# Designing a minibinder for the immunity protein YezG family protein from Paenibacillus

Target, immunity protein YezG family protein: MPRGKTEELYQLIGNKLIGIIPDEWREIYLYAEILPSSRIIYFYFESTTKKELIYSHSIPDIYGVDELIYDRLCEELQAYFVELNKESRGASDDNWTNLTMYLDSSGKFSIDYNYDEVVYNPSEQRTIWKYKVLGLLPKEEFLQEYLDEYLKQ

Starting minibinder: QPASSANKYFLREMLNALDKAMERYSPKFSNESKELKKIWKAIKDVADEVKNSDDEDALETFAMLVALFFAIVKAEAKSQ

The two are predicted to dock like this:
Amino acid sequence: MPRGKTEELYQLIGNKLIGIIPDEWREIYLYAEILPSSRIIYFYFESTTKKELIYSHSIPDIYGVDELIYDRLCEELQAYFVELNKESRGASDDNWTNLTMYLDSSGKFSIDYNYDEVVYNPSEQRTIWKYKVLGLLPKEEFLQEYLDEYLKQ
Amino acid sequence: QPASSANKYFLREMLNALDKAMERYSPKFSNESKELKKIWKAIKDVADEVKNSDDEDALETFAMLVALFFAIVKAEAKSQ
């Protein structure tokens, strides 16, 4: 059955995430940022076998996945989000700059689109995102300063 | 003179690579590492300088500091 391009992309993204994660998981929390000059995608997943939240780019280290294979899979995932961003473009060229995607092991998902300008330094953006989405504080003092400044606003 | 758009994009790409390494290897280095804190601050300061000018020497300094941060982070991670 043909579905809208957006619905097809959601299925492709979900299937790609299942293919990237070499473990059993319960929940995925994904950040995607698409700008003319920037593509930043990462996620955290709750591993049911390791009973911890795992950063996506730690997968090669934790599971012994070949770096080149992992990078290729990430590029394929990124391409889906680039296409999703193209499908979302509004009449006045307005578009989301970043999104948060939640996906659980039952296949339920939701997406929160954000249209605000992103913070220039990706470390600052991720620090704030981890706090807001995961409820986690950074261990590193130089990252904590970003969060402290954010909370004072 | 303000930095070109290409320099701003290069800076952001390098900062993203730095963030990725930092989160990937975070459990392997302490928030008490004075060397990493100093290098991080230097990276931020030079990045601000490059954003405000097309100074190629500053851009080279930025790239060298990022490479140094990577090398230290990876060495600390592998020594575990």

Every structure and every binding effect described here was calculated, and none was measured in a laboratory.

## K20D, S26K, A47G and K51H

The first design made four substitutions in the starting binder, K20D and S26K on helix 1 and A47G and K51H on helix 2, and its predicted affinity increased. K20 had rested against the target's H57. D20 kept that contact and added a hydrogen bond to the target's Y55. K26 gave up the bond S26 had made to the target's E140, while H51 stayed against the target's Y120, as K51 had. G47 came only lightly near Y120. The new bond at D20 may have helped, since a carboxylate pairs well with a tyrosine hydroxyl, but the four changes were not separated. This design became the current lead.

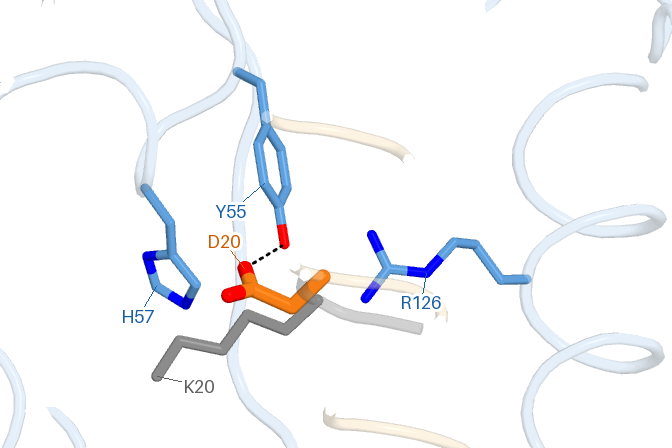
K20D on the binder, with the old side chain in gray, the new one in orange and the target's Y55, H57 and R126 in blue. These views use one predicted model apiece and draw its polar contacts as dashes; only those that persist from model to model count as bonds in the text.

## D20E, K44A, D48G and H51D

Next came D20E on helix 1 with K44A, D48G and H51D on helix 2. Predicted affinity decreased, and the current lead stayed in place. E20 still met the target's H57 but lost the hydrogen bond to its Y55. K44 had lain along the target's F142, a contact A44 was too short to keep. D48 had bonded to the target's Y120 through both backbone and side chain, and G48 made neither bond. D51 held its place beside Y120. The likeliest reason is the combined loss of side chain reach and polar bonds, with no way to say which mattered most.

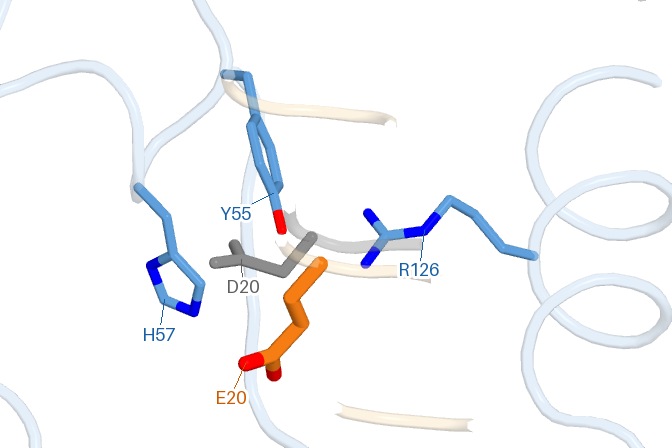
D20E on the binder, beside the target's Y55, H57 and R126.

## M22Y and W40F

This design paired M22Y on helix 1 with W40F on helix 2. Its predicted affinity decreased, so the lead was kept. Y22 actually made new contacts, including a hydrogen bond to the target's E140 and packing against its F142, where M22 had made no steady contact. W40, however, had covered the target's E140, F142 and L143, and F40 reached only F142. The smaller ring probably covered too little of this patch for the gains at Y22 to make up the difference.

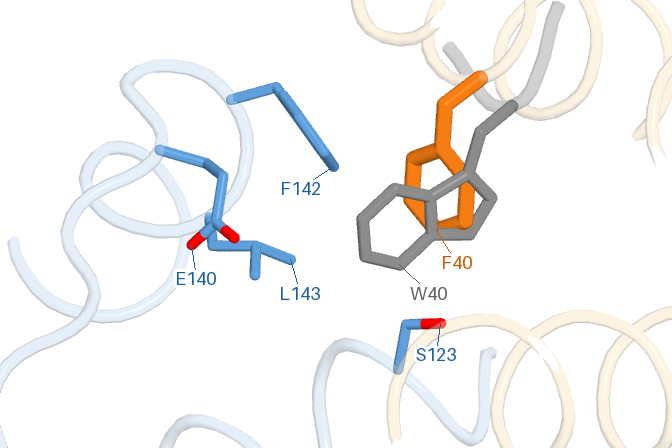
W40F on the binder, beside the target's S123, E140, F142 and L143.

## D19E, D20T, K28R and K44R

Three substitutions on helix 1, D19E, D20T and K28R, were joined by K44R on helix 2. Predicted affinity was essentially unchanged, and the lead was not replaced. E19 kept the hydrogen bond to the target's S123 and added a salt bridge to its R126. T20 lost the bond to the target's Y55 but still met H57. R28, like K28, came only loosely near the target's D61, and R44 stayed on F142 while pairing with the target's E145. The added charge pairs may have offset the lost bond at position 20.

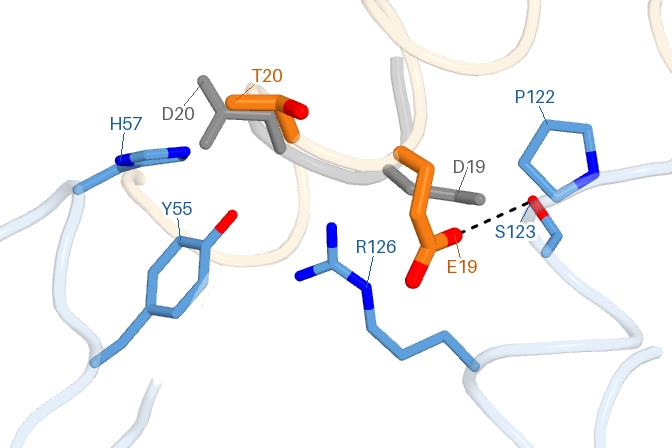
D19E and D20T on the binder, beside the target's Y55, H57, P122, S123 and R126.

## N16F and D48V

With N16F on helix 1 and D48V on helix 2, predicted affinity barely moved, and the lead stayed as it was. N16 had sat against the target's I40 and P122, and the larger F16 reached its Y42 as well. V48, having no polar side chain, made no steady contact, so both of D48's bonds to the target's Y120 were gone. L11 also drew away from Y120, while the backbone of K8 formed a new bond to it. A wider greasy contact at position 16 may have balanced the polar loss at 48.

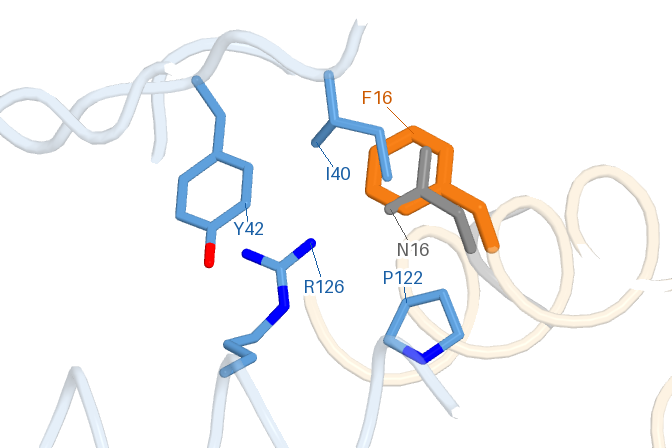
N16F on the binder, beside the target's I40, Y42, P122 and R126.

## N16I and W40F

This design combined N16I on helix 1 with W40F on helix 2. Predicted affinity decreased, and the lead was retained. I16 met the same target residues as N16, I40 and P122. F40 again kept the target's F142 but gave up E140 and L143. As before, the narrower ring is the more visible loss, although a cost from isoleucine cannot be ruled out.

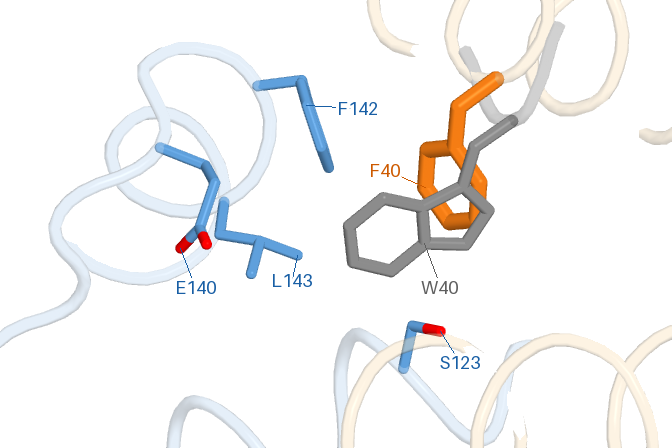
W40F on the binder, shown with the target's S123, E140, F142 and L143.

## R24Y and K41E

R24Y on helix 1 was tried with K41E on helix 2, and predicted affinity decreased. The lead went forward unchanged. R24 had lain over the target's Y55 and H57, bonded to the backbone of H57 and formed salt bridges with the target's D61 and E67. Y24 moved to S58 and D61 instead. E41 lost K41's contact with the target's F142, and D20 no longer met H57. Tyrosine carries no positive charge to answer D61 and E67, which probably contributed.

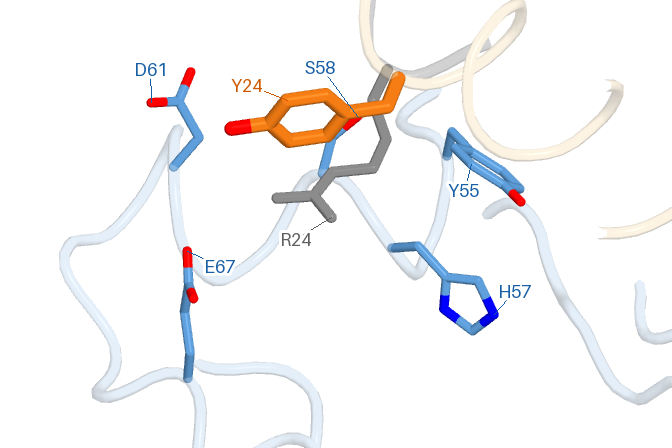
R24Y on the binder, beside the target's Y55, H57, S58, D61 and E67.

## Y9R and E23G

Two positions on helix 1 changed together, Y9R and E23G. Predicted affinity decreased sharply, and the lead was kept. In the lead, Y9 rested on the target's S37, while E23 bonded to the target's Y44, lay against Y44 and Y55, and formed a salt bridge with K130. The model gave no trustworthy placement for the changed binder, so its new contacts cannot be read. Glycine has no side chain with which to replace E23's charge, a plausible part of the loss, but the share due to R9 is unknown.

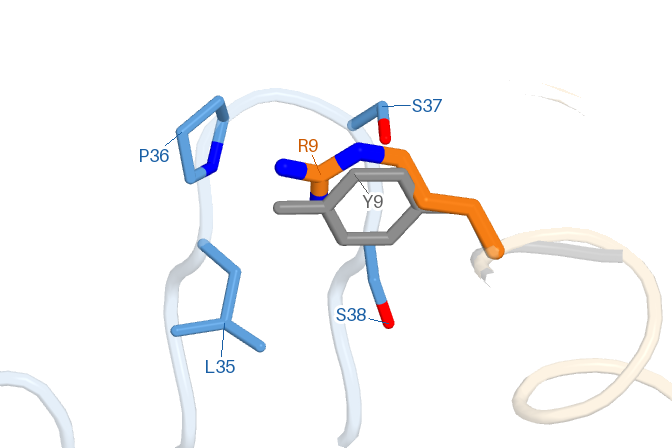
Y9R laid onto the earlier design's pose, beside the target's L35, P36, S37 and S38.

## D20N and K37L

D20N on helix 1 and K37L on helix 2 left predicted affinity about where it was, and the lead did not change. N20 kept the hydrogen bond to the target's Y55 and the contact with H57, and it added a bond to R126. L37 settled against the target's E140, which K37 had only grazed. K44 picked up a contact with the target's S123, while D19 let go of R126. Asparagine is polar and close to aspartate in size, which fits the small effect.

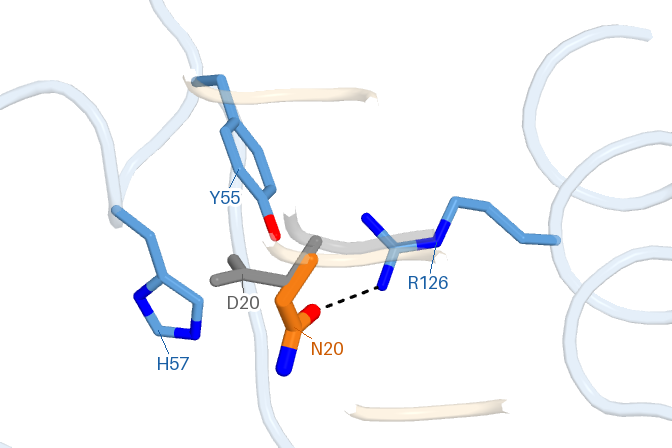
D20N on the binder, beside the target's Y55, H57 and R126.

## N16A and D19N

N16A and D19N, both on helix 1, came together, and predicted affinity decreased. The lead remained. A16 still met the target's I40 and P122. N19 stayed near the target's S123 and R126 but lost the hydrogen bond to S123. Nearby, L15 lost its contact with the target's Y120 and E23 its contact with Y44. A neutral asparagine probably suits the positively charged R126 less well than aspartate, though the alanine may also have cost something.

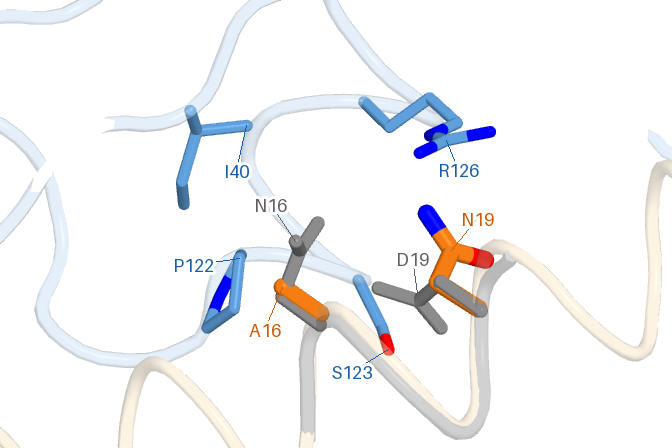
N16A and D19N on the binder, beside the target's I40, P122, S123 and R126.

## K37V and K44F

Both substitutions here, K37V and K44F, lay on helix 2. Predicted affinity increased. V37 made only slight contact with the target's E140 and F142. F44 did more: where K44 had met F142 alone, the new ring lay against the target's N121, S123, F142 and Y146. An aromatic side chain suits a patch containing F142 and Y146, so F44 probably accounts for much of the gain, though V37 was never tested alone. This design became the current lead.

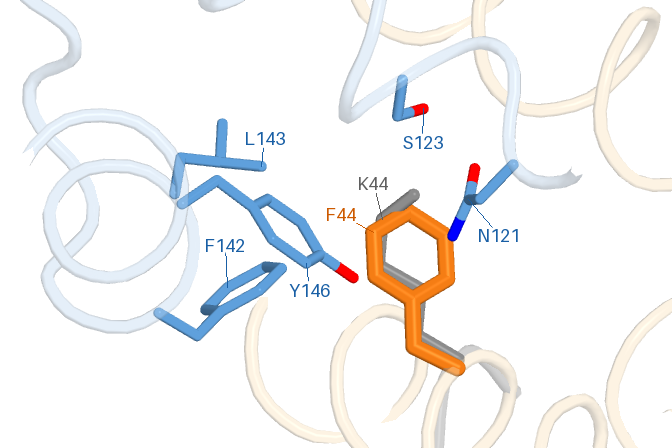
K44F on the binder, beside the target's N121, S123, F142, L143 and Y146.

## L11V, D20N, R24M and K28I

Four helix 1 substitutions, L11V, D20N, R24M and K28I, were made in the new lead. Predicted affinity decreased sharply, and the lead stood. V11 made weaker contact with the target's Y120 than L11. N20 bonded to the target's Y55 and R126 but left H57. M24 still lay over Y55 and H57, yet R24's salt bridges to the target's D61 and E67 were gone, as was K28's to D61. Removing two positive charges beside these acids is a likely cause, shared in unknown proportion with the other changes.

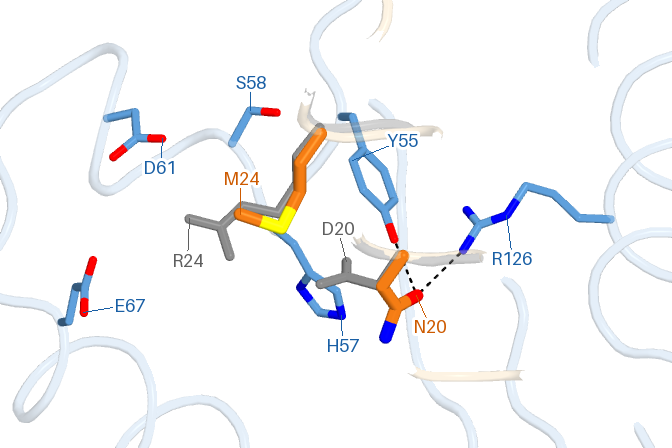
D20N and R24M on the binder, beside the target's Y55, H57, S58, D61, E67 and R126.

## L15M and N16V

L15M and N16V are neighbors on helix 1. Together they decreased predicted affinity, and the lead was kept. M15 met the same target residues as L15, namely Y120, N121 and P122, and V16 added P122 to the contact with I40. The contacts at the two sites therefore do not explain the loss. Farther along the helix, R24 lost its salt bridge to the target's D61 and its bond to the backbone of H57, which may have contributed.

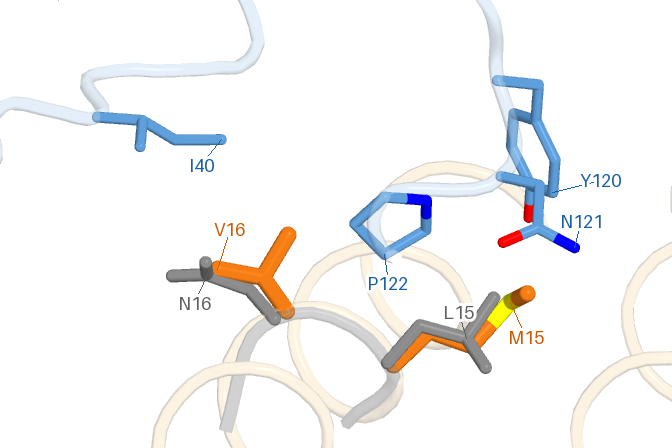
L15M and N16V on the binder, beside the target's I40, Y120, N121 and P122.

## D19V and K41F

D19V on helix 1 was combined with K41F on helix 2. Predicted affinity decreased, so the lead was unchanged. The whole binder settled differently on the target. D19 had bonded to the target's S123 and formed a salt bridge with R126, whereas V19 only brushed S37. F41 no longer met the target's F142, and L11 left Y120. Valine cannot pair with R126, a probable part of the cost, but the shifted pose blurs the contribution of each change.

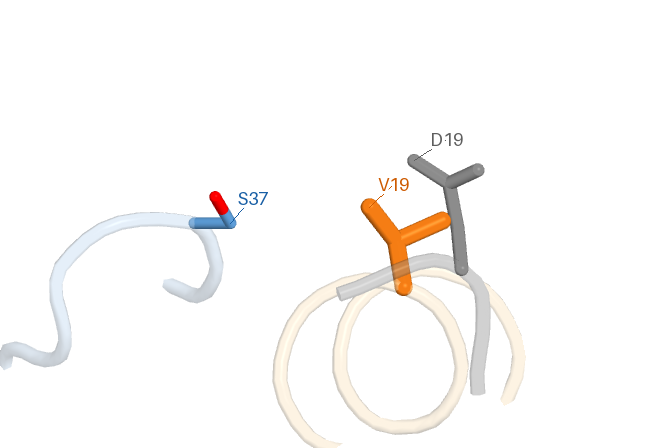
D19V, with the old binder laid onto the new pose, beside the target's S37.

## K28L, F44M, H51R and A75K

This design carried K28L on helix 1, F44M and H51R on helix 2, and A75K on helix 3. Predicted affinity decreased, and the lead held. L28 lost the salt bridge to the target's D61. M44 stayed near the same target residues as F44, N121, S123, F142 and Y146, but only loosely. R51 remained on Y120, and position 75 made no steady contact before or after. D48 also lost its bonds to Y120. Methionine has no aromatic ring to set against F142 and Y146, which may explain part of the drop.

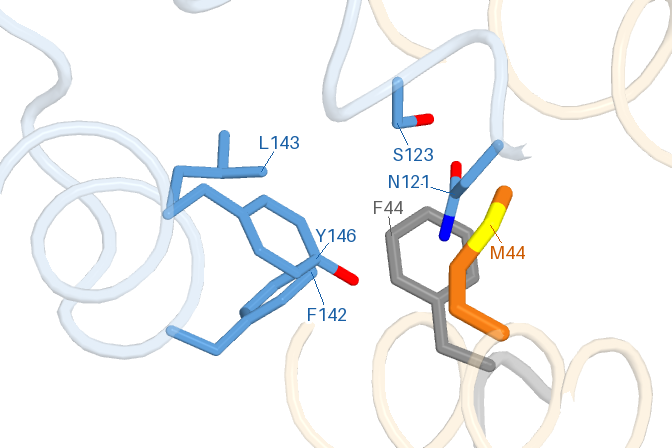
F44M on the binder, beside the target's N121, S123, F142, L143 and Y146.

## P27Q and S30G

P27Q, near the end of helix 1, was paired with S30G in the loop that follows. Predicted affinity increased. P27 had made no steady contact. Q27 bonded through its side chain to the backbone of the target's L53 and Y55 and lay against I54, S58 and I62. Position 30 touched nothing steadily in either form. Some contacts weakened, including R24's bond to the backbone of H57. Glutamine's polar side chain can satisfy exposed backbone groups as proline's cannot, which probably helped, though any effect of G30 on the loop was not isolated. This design became the current lead.

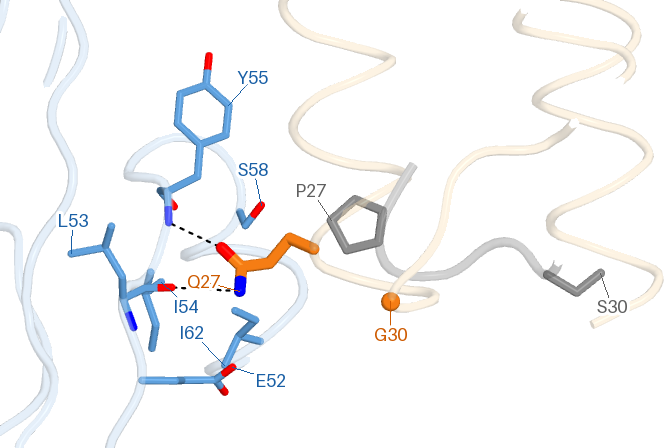
P27Q and S30G, with the old binder laid onto the new pose, beside the target's E52, L53, I54, Y55, S58 and I62.

## R12Y and F44D

R12Y on helix 1 and F44D on helix 2 produced no clear change in predicted affinity, and the lead was retained. R12 had formed a salt bridge with the target's E33 and bonded to the backbone of V119 and Y120. Y12 kept none of these and lay against Y120 instead. D44 gave up part of F44's packing but bonded to the target's N121 and Y146. Those polar bonds may have compensated in part, yet the contacts do not fully explain so even a result.

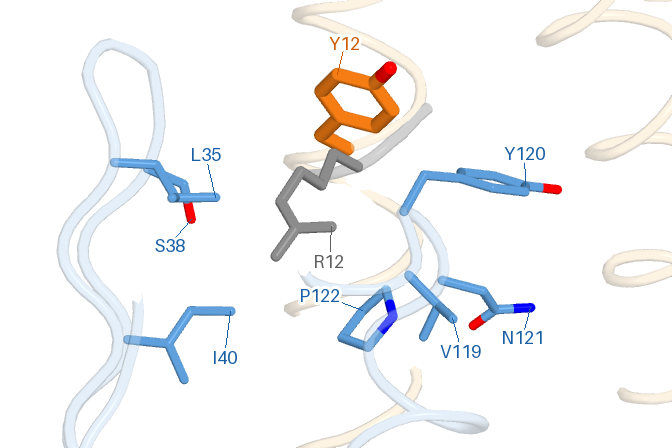
R12Y on the binder, beside the target's L35, S38, I40, V119, Y120, N121 and P122.

## L11I and G47T

L11I on helix 1 and G47T on helix 2 also left predicted affinity about the same, and the lead stayed. I11 made lighter contact with the target's Y120 than L11. T47 rested its side chain on Y120 but lost the backbone hydrogen bond G47 had made there. L15 left Y120 too, while Y9 gained contact with the target's L35 and P36. These small exchanges plausibly cancelled out.

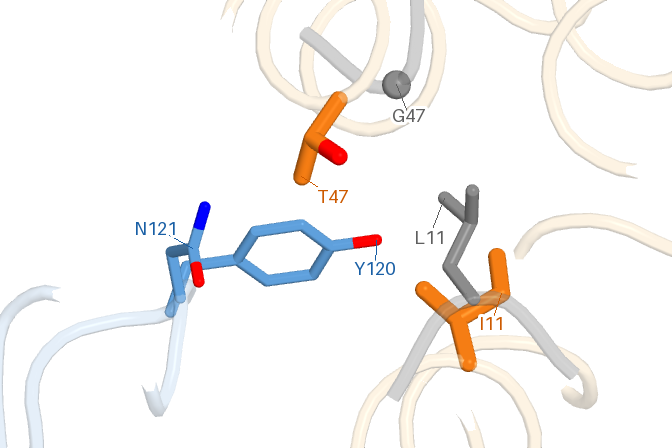
L11I and G47T on the binder, beside the target's Y120 and N121.

## N16H and K26V

N16H and K26V, both on helix 1, decreased predicted affinity sharply, and the lead was not replaced. H16 met the same target residues as N16, I40 and P122. K26 had formed a salt bridge with the target's E140, and V26 made no steady contact. E32 also lost the target's K139, and W40 lost E140. Valine cannot answer the charge of E140, a likely contributor, but histidine's share remains unknown.

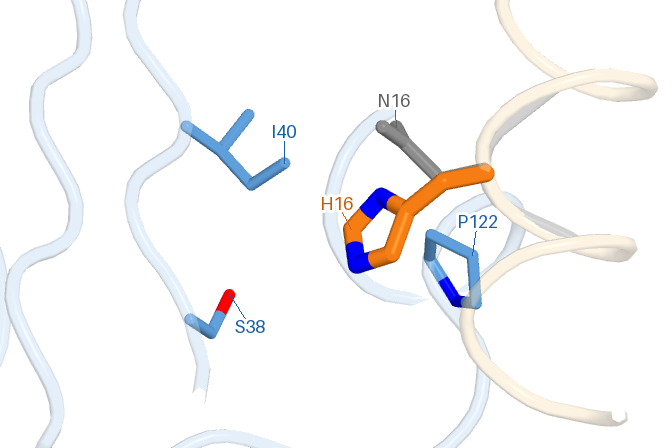
N16H on the binder, beside the target's S38, I40 and P122.

## The best design

The best design was the one that introduced P27Q and S30G. It also carried K20D, S26K, K37V, K44F, A47G and K51H, and its predicted affinity was far higher than that of the starting binder.

Best minibinder: QPASSANKYFLREMLNALDDAMERYKQKFGNESKELVKIWKAIFDVGDEVHNSDDEDALETFAMLVALFFAIVKAEAKSQ

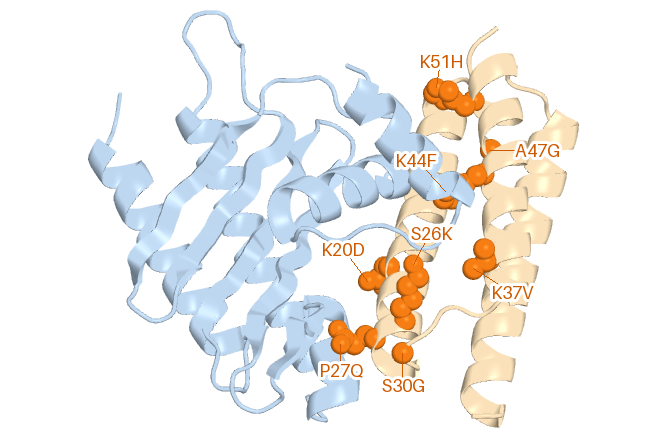
The whole complex, with the target in pale blue, the binder in pale orange and the side chains that differ from the start as orange spheres.

## What this target wants from a binder

The predictions favored a binder whose first helix matched the target's charges. R24 faced D61 and E67, and both uncharged replacements came with losses. K28 sat near D61: arginine was tolerated, while isoleucine and leucine appeared in weaker designs. K26 answered E140. On the acidic side, D19 suited S123 and R126. Glutamate was tolerated there, but asparagine and valine accompanied losses. E23 paired with K130, though its only replacement was tested alongside Y9R.

Position 20 favored a small polar side chain near Y55 and H57. Asparagine and threonine could be neutral there, depending on their companions. Q27 showed the value of a polar side chain that reaches the backbone of L53 and Y55.

On helix 2, the predictions favored broad aromatic rings around F142. W40 lost ground in both designs that narrowed it to phenylalanine, and F44 outdid lysine, while methionine there accompanied a loss. Aspartate at 44 was neutral alongside R12Y, so an aromatic ring is favored but not strictly required.

Position 16, against I40 and P122, was less clear. Phenylalanine was neutral, while alanine, isoleucine, valine and histidine all appeared in weaker designs, always with a partner change. Asparagine is the safer choice.

What to avoid, then, is removing charge opposite D61, E67, R126 or E140, and shrinking the side chains that cover F142. Because the substitutions were tested in groups, these remain leanings of the predictions, not proven rules.